# Substitutions in an antibody against a bacterial DUF433 domain-containing protein

Target sequence: MPKALKNYISYNPSILSGNATVSGTRIPVDRVFSLVKQGYSTSSLEEEFPHVEPKKIQNLIAYLMRAGLDAYETSRKIQVTS

Starting Fv, with heavy chain (HC) and light chain (LC) each numbered sequentially: VH: EVKLEESGGGLVQPGGSMKLSCVASGFTVNEYYMNWVRQSPEKGLEWVAEIYLWGGRVGTHYAESVKGRFTISRDDSKSSVYLQMNNLRPEDTGIYYCTREGKGTPAYWGQGTLVTVSA VL: DIVLTQSPASLAVSLGQRATISCRASESVALFFDDFMNWFQQKPGQPPKLLIYSADNLHSGVPARFSGSGSGTDFSLNIHPMEEDDIAMYFCQQSLEYPVTFGGGTKLEIK

Structure prediction before any mutation:
Amino acid sequence: MPKALKNYISYNPSILSGNATVSGTRIPVDRVFSLVKQGYSTSSLEEEFPHVEPKKIQNLIAYLMRAGLDAYETSRKIQVTS
Amino acid sequence: EVKLEESGGGLVQPGGSMKLSCVASGFTVNEYYMNWVRQSPEKGLEWVAEIYLWGGRVGTHYAESVKGRFTISRDDSKSSVYLQMNNLRPEDTGIYYCTREGKGTPAYWGQGTLVTVSA
Amino acid sequence: DIVLTQSPASLAVSLGQRATISCRASESVALFFDDFMNWFQQKPGQPPKLLIYSADNLHSGVPARFSGSGSGTDFSLNIHPMEEDDIAMYFCQQSLEYPVTFGGGTKLEIK
Repeated sequence: MPKALKNYISYNPSILSGNATVSGTRIPVDRVFSLVKQGYSTSSLEEEFPHVEPKKIQNLIAYLMRAGLDAYETSRKIQVTS
Repeated sequence: EVKLEESGGGLVQPGGSMKLSCVASGFTVNEYYMNWVRQSPEKGLEWVAEIYLWGGRVGTHYAESVKGRFTISRDDSKSSVYLQMNNLRPEDTGIYYCTREGKGTPAYWGQGTLVTVSA
Repeated sequence: DIVLTQSPASLAVSLGQRATISCRASESVALFFDDFMNWFQQKPGQPPKLLIYSADNLHSGVPARFSGSGSGTDFSLNIHPMEEDDIAMYFCQQSLEYPVTFGGGTKLEIK
């Protein structure tokens, strides 16, 4: 796992009681995840968070796609061993 | 104002031990990734160790050359980061800097403390 | 480990001219839409000082004559116009993966 991957999510005790936020923002990761599950596109997320740079939204989507891929690979390995 | 001040360096014989301290001010230590970086004429700049808090857990990473011999730690109540160095070798000689890293960027460096490992 | 190779090892540039320092990474330092390459200046007796972060972002307080460029494996630091205050060692540094690594340095002098 790249060291840099940790840079995209923050767990700052002084922000939202240490709950996960999109780094450099006060946006809860759970909120973004919920919107993606509802089918929000990149452009819809940019409209929902107009104060956030588009590159940050693009990076966040890439982060979520990687997390999903990692979870899929883990579940595949569990199936093979059980 | 962000400030980092290292101390504890000096002369030590090979095989000896030494503990470095880094006192931080102007920020909360557990909100950032803290590192030790050393510098010598022979090897240049060399990252040594990192300590961070992520997802409520403390994480550490070490350069392979110091793994098993060095231990990075912190005391949030004293706004301090430490480097315990055991079984020191001549190649550990250098200036040791404490750095604060935010978003993959070590923008803040202390003035450094000299460690000399010599018979 | 990602090895960073700087070139040249030493560079002399006339006042007012352009200095260009290169850094090549043995593996890509990109993640998503970011490049995790930083540039530092170091003067004798001082710690390294951040100039450029994430390949091309100028750190607060750094003169606009400094600029960074590149992506993936090939990066450059440019200084234009060259001033006497710019005489120093320059280092690139990647923060993509552990271990964090630095370039060997480039000594910049006035011609």

All structures and binding changes described here are computational predictions, not experimental observations.

## LC Asp34 to Lys and Phe36 to Met

In our computational screen, this pair is predicted to weaken binding greatly relative to the starting design, the current lead. Asp34 hydrogen-bonds to target Tyr8 and Asn59 and forms a salt bridge with target Lys55, while Phe36 rests against target Ala4 and Tyr8. The variant has no reliable pose, but lysine would plausibly turn the salt bridge into a repulsion.

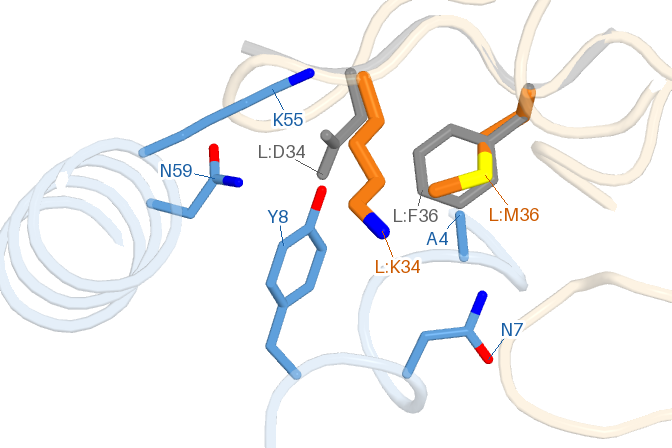
LC Asp34 to Lys and Phe36 to Met, overlaid on the earlier pose near target Tyr8, Lys55 and Asn59, with old side chains gray, new ones orange and target residues blue. Here and below, any dashes link polar atoms that lie close in one sampled model; the text follows the consensus of the predictions, so the two can differ.

## LC Phe33 to Leu and Asp34 to Phe

The predicted effect of these substitutions is strongly unfavorable. Phe33 lies against target Gln58 and Asn59, and its backbone hydrogen-bonds to target Lys55 and Asn59. Leucine could retain those backbone bonds, whereas phenylalanine cannot reproduce the polar contacts of Asp34. With no dependable pose, this remains an inference.

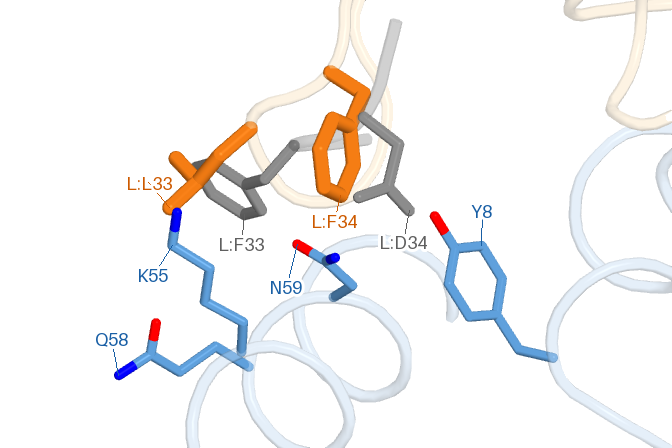
LC Phe33 to Leu and Asp34 to Phe, with target Tyr8, Lys55, Gln58 and Asn59.

## LC Phe36 to Leu and Ser95 to Leu

In the model, this combination appears to impair binding severely. Leucine removes the flat ring that meets target Ala4 and Tyr8, and adds bulk at position 95, where serine only grazes target Lys3 and Ala4. Either change might explain why the complex cannot be placed with confidence.

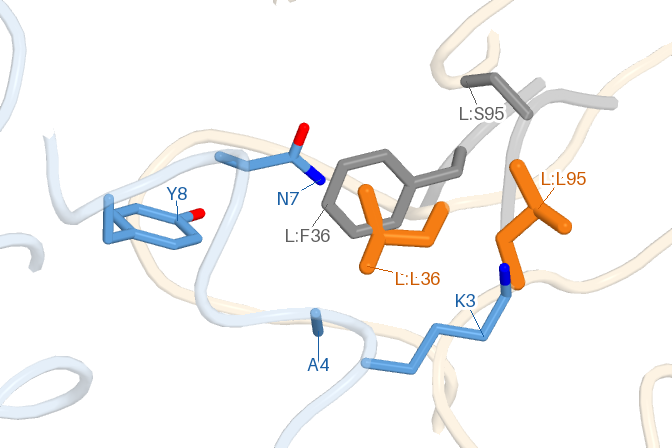
LC Phe36 to Leu and Ser95 to Leu, with target Lys3, Ala4 and Tyr8.

## HC Lys103 to Val; LC Phe32 to Val, Phe33 to Tyr and Leu96 to Arg

Compared with the current lead, the predicted outcome is a large loss. LC Phe32 contacts target Leu5, Tyr8, Ala62, Tyr63 and Arg66, a broad helical surface that valine is probably too small to cover. Arginine would also bring positive charge near target Lys3. No trustworthy pose separates these effects from the changes beside target Ser23 and Asn59.

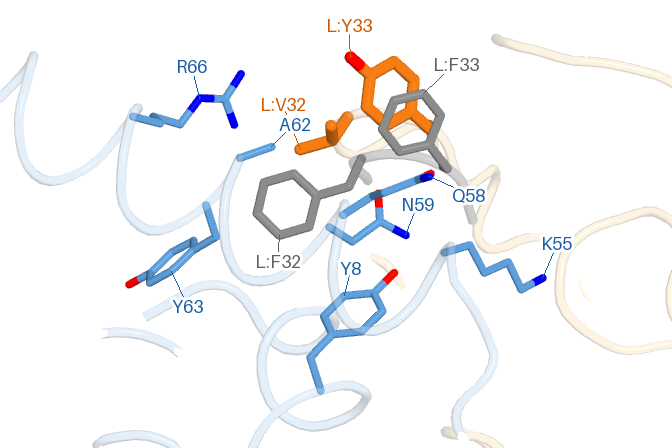
LC Phe32 to Val and Phe33 to Tyr, with target Tyr8, Asn59, Ala62 and Tyr63.

## LC Phe32 to Lys, Phe33 to Met, Asp34 to Asn and Leu96 to Met

If these substitutions are made, the antibody is expected to bind far worse. The pose is uncertain, but lysine would put a charge on the largely hydrophobic patch beside target Arg66, and asparagine cannot form a salt bridge with target Lys55. Leu96 bonds to target Lys3 and Ala4 through its backbone, so methionine's effect there is unclear.

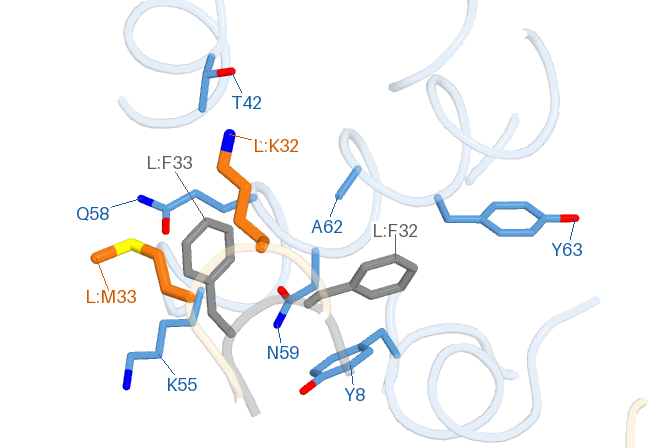
LC Phe32 to Lys and Phe33 to Met, with target Tyr8, Gln58, Asn59 and Tyr63.

## HC Gly104 to Arg; LC Leu31 to Thr

In this variant, interaction with the target is predicted to be strongly disfavored. Leu31 nestles against target Ala4, Leu5 and Tyr8, which shorter, more polar threonine would probably cover less well. Gly104 only skims target Asn7, yet may leave no room for arginine. No reliable pose tests either idea.

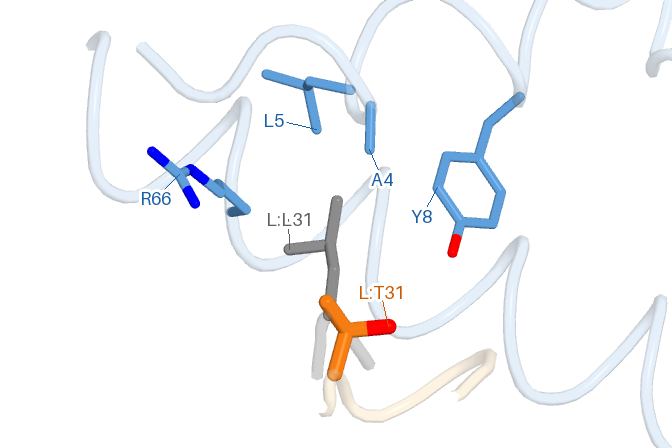
LC Leu31 to Thr, overlaid on the earlier pose, with target Ala4, Leu5 and Tyr8.

## HC Glu31 to Asn, Glu50 to Tyr and Glu101 to Lys; LC Tyr98 to Gly

This set is predicted to weaken binding sharply and yields no settled pose. Glu50 and Glu101 both form salt bridges with target Lys3, and Tyr98 lies against it, so the variant probably dismantles that lysine's binding site. Glu31's contacts with target Asn12 and Ser14 are put at risk too.

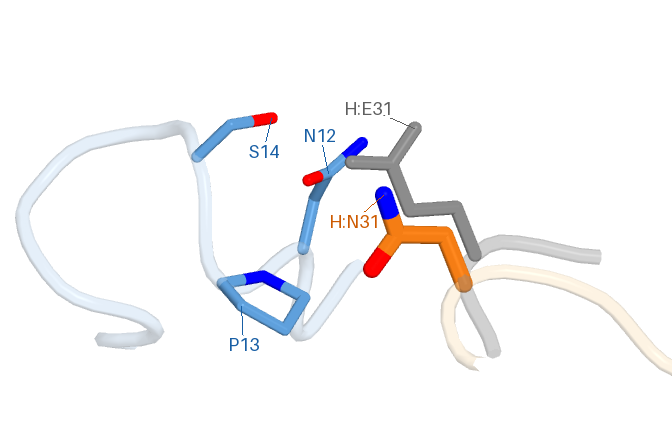
HC Glu31 to Asn, overlaid on the earlier pose, with target Asn12, Pro13 and Ser14.

## HC Lys103 to Arg; LC Asp34 to Glu, Leu96 to Phe and Glu97 to His

The computed effect is highly unfavorable, again without a credible pose. Glutamate keeps the charge of Asp34, but its length may misalign the bonds to target Tyr8, Lys55 and Asn59. The other substitutions add bulk near target Ser23 and Ala4 and remove an acid near target Lys3, so the cause is unresolved.

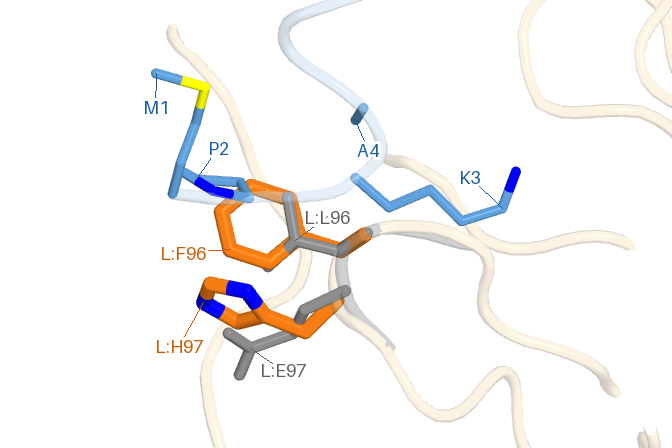
LC Leu96 to Phe and Glu97 to His, overlaid on the earlier pose, with target Pro2, Lys3 and Ala4.

## HC Tyr33 to Asp and Trp54 to Tyr

This pair appears to improve predicted binding, and the variant becomes the current lead. Where Tyr33 simply leaned on target Lys6, Asp33 forms a salt bridge, as HC Glu50 now does too. Tyr54 keeps tryptophan's packing against target Lys6 and Tyr11 but loses its hydrogen bonds to the backbone of target Lys6 and Ile9. HC Lys103 also gains contact with target Asn7. Charge pairing may outweigh the lost bonds, although neither substitution is tested alone.

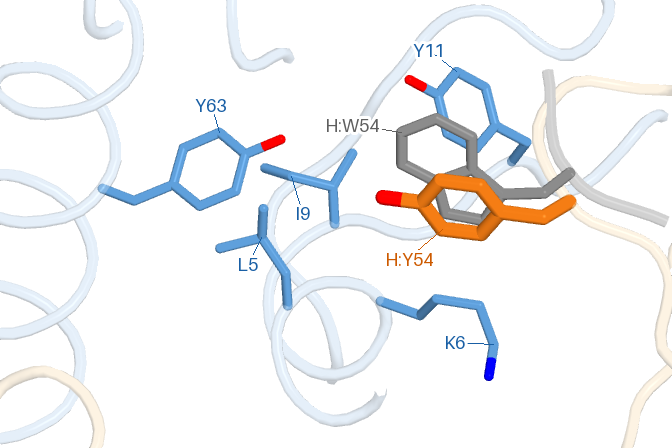
HC Trp54 to Tyr, with target Lys6, Ile9 and Tyr11.

## HC Tyr54 to Gln; LC Phe32 to Leu, Asp34 to Gln and Ser95 to Thr

Against the current lead, the modelled outcome is a heavy loss. The variant removes the rings facing target Tyr11 and Tyr63, along with the charge paired with target Lys55. Those changes seem more disruptive than the methyl group added at LC position 95, but no dependable pose confirms this.

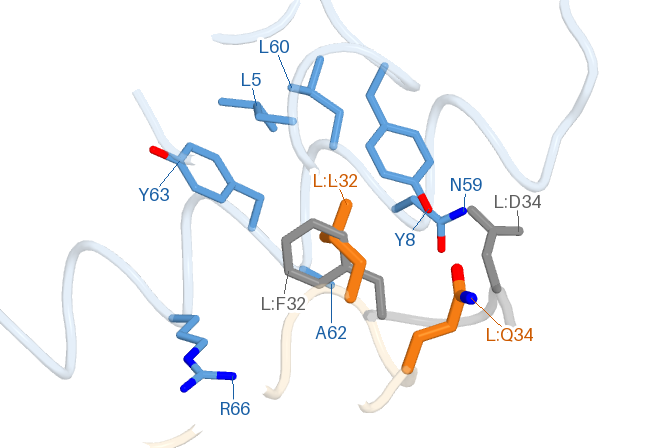
LC Phe32 to Leu and Asp34 to Gln, with target Tyr8, Asn59 and Tyr63.

## HC Lys103 to Glu; LC Tyr98 to Phe

With these substitutions, the antibody is expected to bind much worse. Glu103 replaces a like-charge approach to target Lys56 with a salt bridge, and hydrogen-bonds to the backbone of target Gly24 instead of bonding to target Asn7. Phe98 still touches target Lys3 but lacks the hydroxyl that bonded to target Lys6, and LC Leu96 loses its backbone bond to target Lys3. These losses may outweigh the new charge pair.

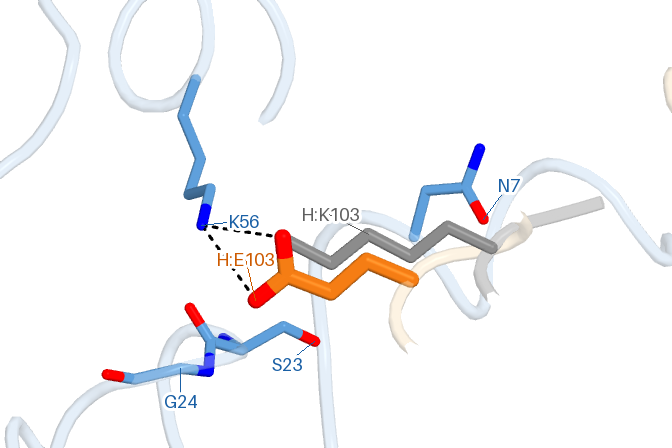
HC Lys103 to Glu, with target Asn7, Ser23, Gly24 and Lys56.

## HC Asp33 to Tyr, Tyr54 to Trp and Lys103 to Glu; LC Tyr98 to Asp

Interaction with the target is predicted to be heavily disfavored in this variant. Restoring the starting residues at HC positions 33 and 54 gives up Asp33's salt bridge with target Lys6, while Asp98 removes the ring alongside target Lys3. Without a reliable pose, it is unknown whether Glu103 still reaches target Lys56.

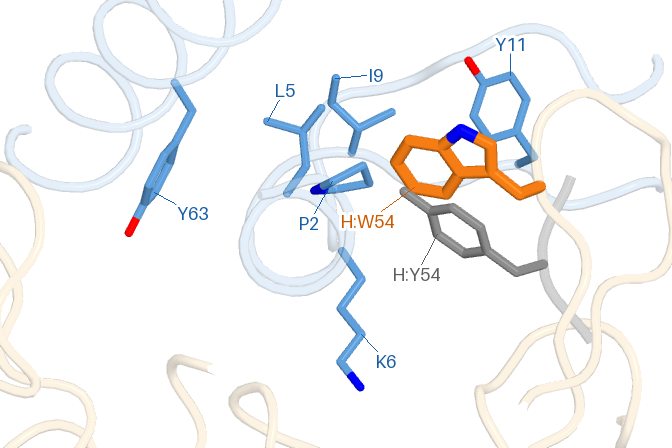
HC Tyr54 to Trp, with target Lys6, Ile9 and Tyr11.

## HC Lys103 to Arg; LC Tyr98 to His

The screen predicts much weaker binding for this pair and gives no firm pose. Arginine preserves the positive charge near target Lys56. Histidine is shorter and more polar than tyrosine, and may neither cover target Lys3 nor reach target Lys6.

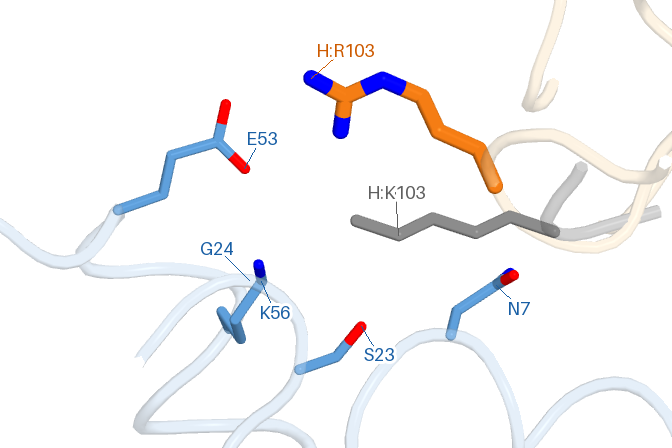
HC Lys103 to Arg, with target Asn7, Glu53 and Lys56.

## HC Gly104 to Ala; LC Tyr98 to Lys

This combination is computed to be very unfavorable. Lys98 would sit near target Lys3 and Lys6, making repulsion a reasonable explanation, while alanine may restrict the HC loop beside target Asn7. The new contacts cannot be modelled reliably.

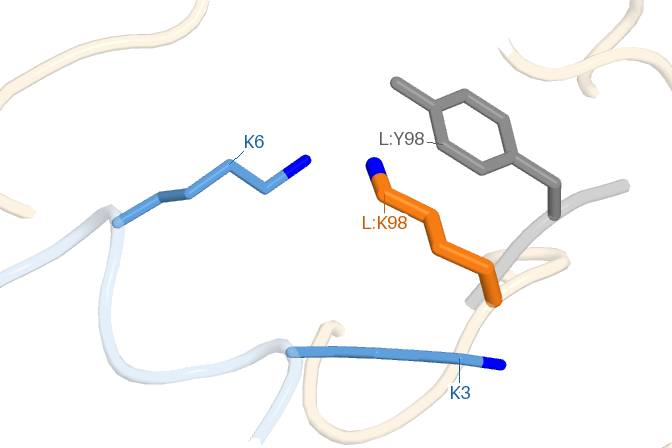
LC Tyr98 to Lys, with target Lys3 and Lys6.

## HC Glu50 to Leu; LC Phe36 to Tyr

These substitutions appear to impair predicted binding greatly, leaving the pose undetermined. Leucine cannot maintain Glu50's salt bridges with target Lys3 and Lys6. Tyrosine keeps a ring at LC position 36, though its hydroxyl might crowd target Ala4 or Tyr8.

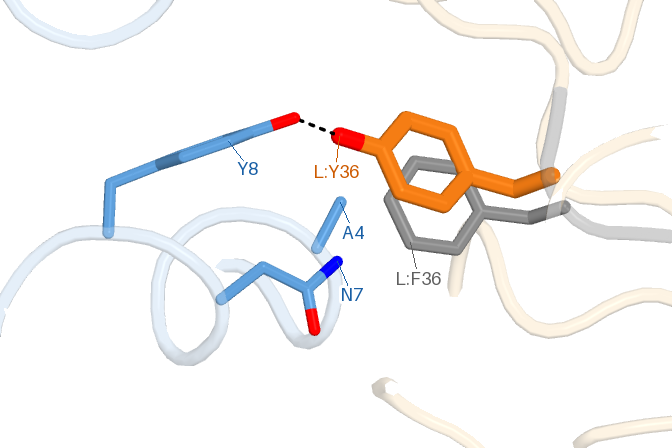
LC Phe36 to Tyr, with target Ala4, Asn7 and Tyr8.

## HC Asp33 to Phe; LC Phe36 to His

The predicted outcome relative to the current lead is a gain, and both substitutions are carried forward. His36 preserves the packing on target Ala4 and Tyr8 and adds a hydrogen bond to the latter, as a compact polar ring can. Phe33 rests against target Lys6, which loses its salt bridges with HC Asp33 and Glu50, so these are evidently dispensable here. HC Tyr54 gains a bond to the backbone of target Ile9, and the HC Gly104 backbone bonds to target Asn7. The benefit cannot be assigned to either substitution alone.

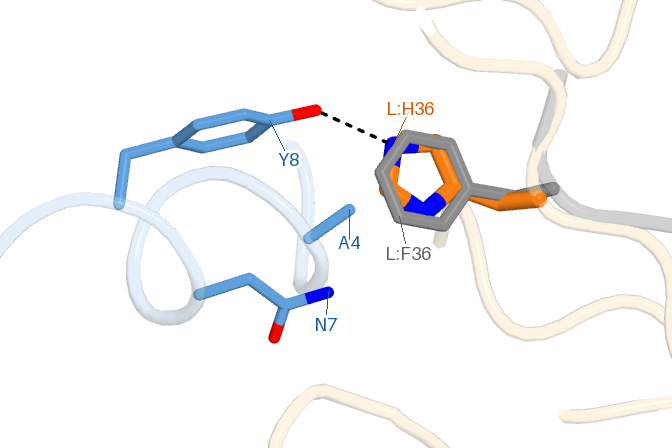
LC Phe36 to His, with target Ala4, Asn7 and Tyr8.

## HC Lys103 to Glu; LC Ala30 to Lys, Ser95 to Thr and Tyr98 to Phe

If these substitutions are made, the antibody is predicted to bind better, and all are retained in the current lead. Glu103 gives up lysine's contacts with target Asn7, but forms a salt bridge with target Lys56, touches target Ser23 and bonds to the backbone of target Gly24. Phe98 keeps its contact with target Lys3.

Glu103 and Phe98 fared poorly together earlier. This time, however, Tyr98 already lacks its bond to target Lys6, so removing the hydroxyl may cost little. Lys30 makes no steady contact and Thr95, like serine, only brushes the target, but either could contribute indirectly.

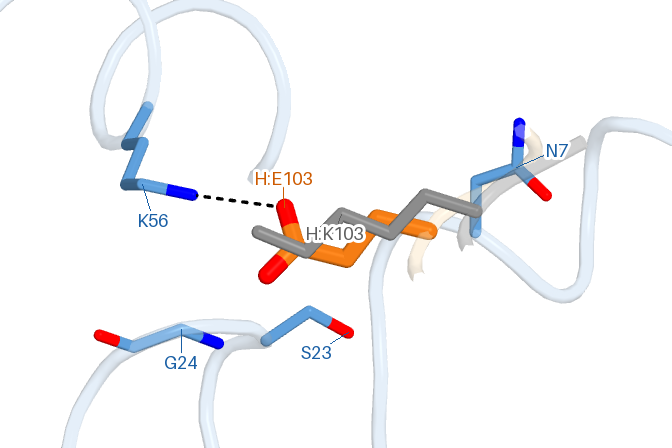
HC Lys103 to Glu, with target Asn7, Ser23, Gly24 and Lys56.

## HC Gly55 to Pro; LC Phe32 to Tyr

In this variant, interaction is predicted to be strongly disfavored. Proline presses on target Tyr11, which glycine hardly reached, but HC Tyr52 loses contact with target Lys6, and HC Tyr54 leaves target Ile9 and bonds to target Lys6 instead. This suggests that proline distorts the loop. Tyr32 keeps most of phenylalanine's contacts but loses target Arg66, which may also matter.

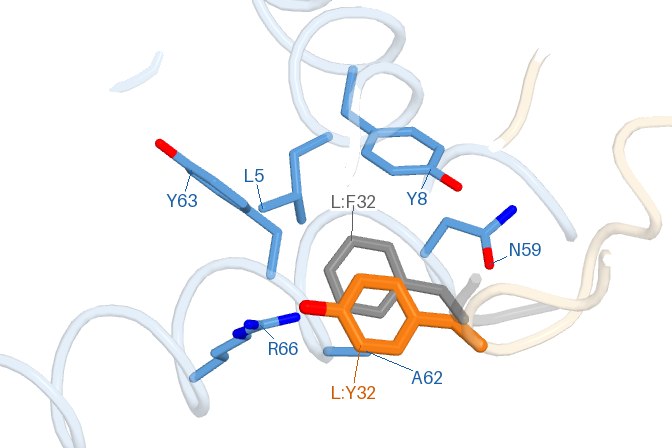
LC Phe32 to Tyr, with target Leu5, Tyr8, Tyr63 and Arg66.

## What the target wants from a binder

The best design carries HC Phe33, Tyr54 and Glu103 with LC Lys30, His36, Thr95 and Phe98. It has a confidently modelled interface and is predicted to bind far better than the starting antibody.

Final sequence: VH: EVKLEESGGGLVQPGGSMKLSCVASGFTVNEYFMNWVRQSPEKGLEWVAEIYLYGGRVGTHYAESVKGRFTISRDDSKSSVYLQMNNLRPEDTGIYYCTREGEGTPAYWGQGTLVTVSA VL: DIVLTQSPASLAVSLGQRATISCRASESVKLFFDDHMNWFQQKPGQPPKLLIYSADNLHSGVPARFSGSGSGTDFSLNIHPMEEDDIAMYFCQQTLEFPVTFGGGTKLEIK

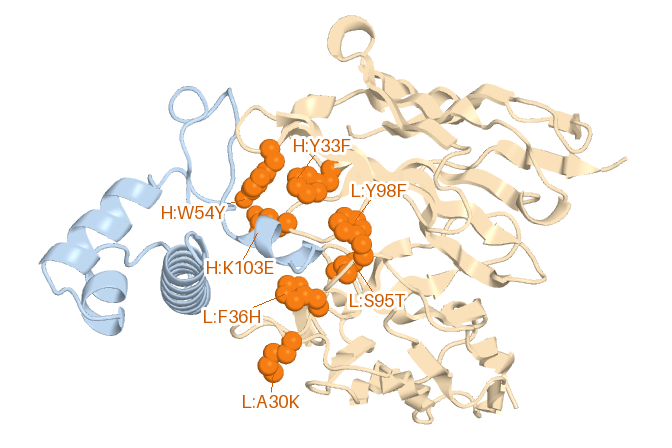
The final complex, with the target pale blue, the binder pale orange and side chains that differ from the start as orange spheres.

The predictions favor acidic residues opposite several target lysines: HC Glu50 and Glu101 at Lys3, LC Asp34 at Lys55 and, in the final context, HC Glu103 at Lys56. Target Lys6 can instead be met by aromatic rings at HC positions 33, 52 and 54, while LC Phe98 flanks target Lys3.

On the helical surface around target Tyr8, they favor hydrophobic LC Leu31, Phe32 and Phe33, with His36 supplying both a ring and a hydrogen bond. The backbone bonds of LC Leu96 and HC Gly104 appear worth preserving.

They argue against replacing LC Phe32 or Asp34, even conservatively, removing the acids around target Lys3, placing positive charge at LC position 98, or replacing HC Gly55 or Gly104. Because every variant combines substitutions, these preferences are inferences, and they can depend on the surrounding design.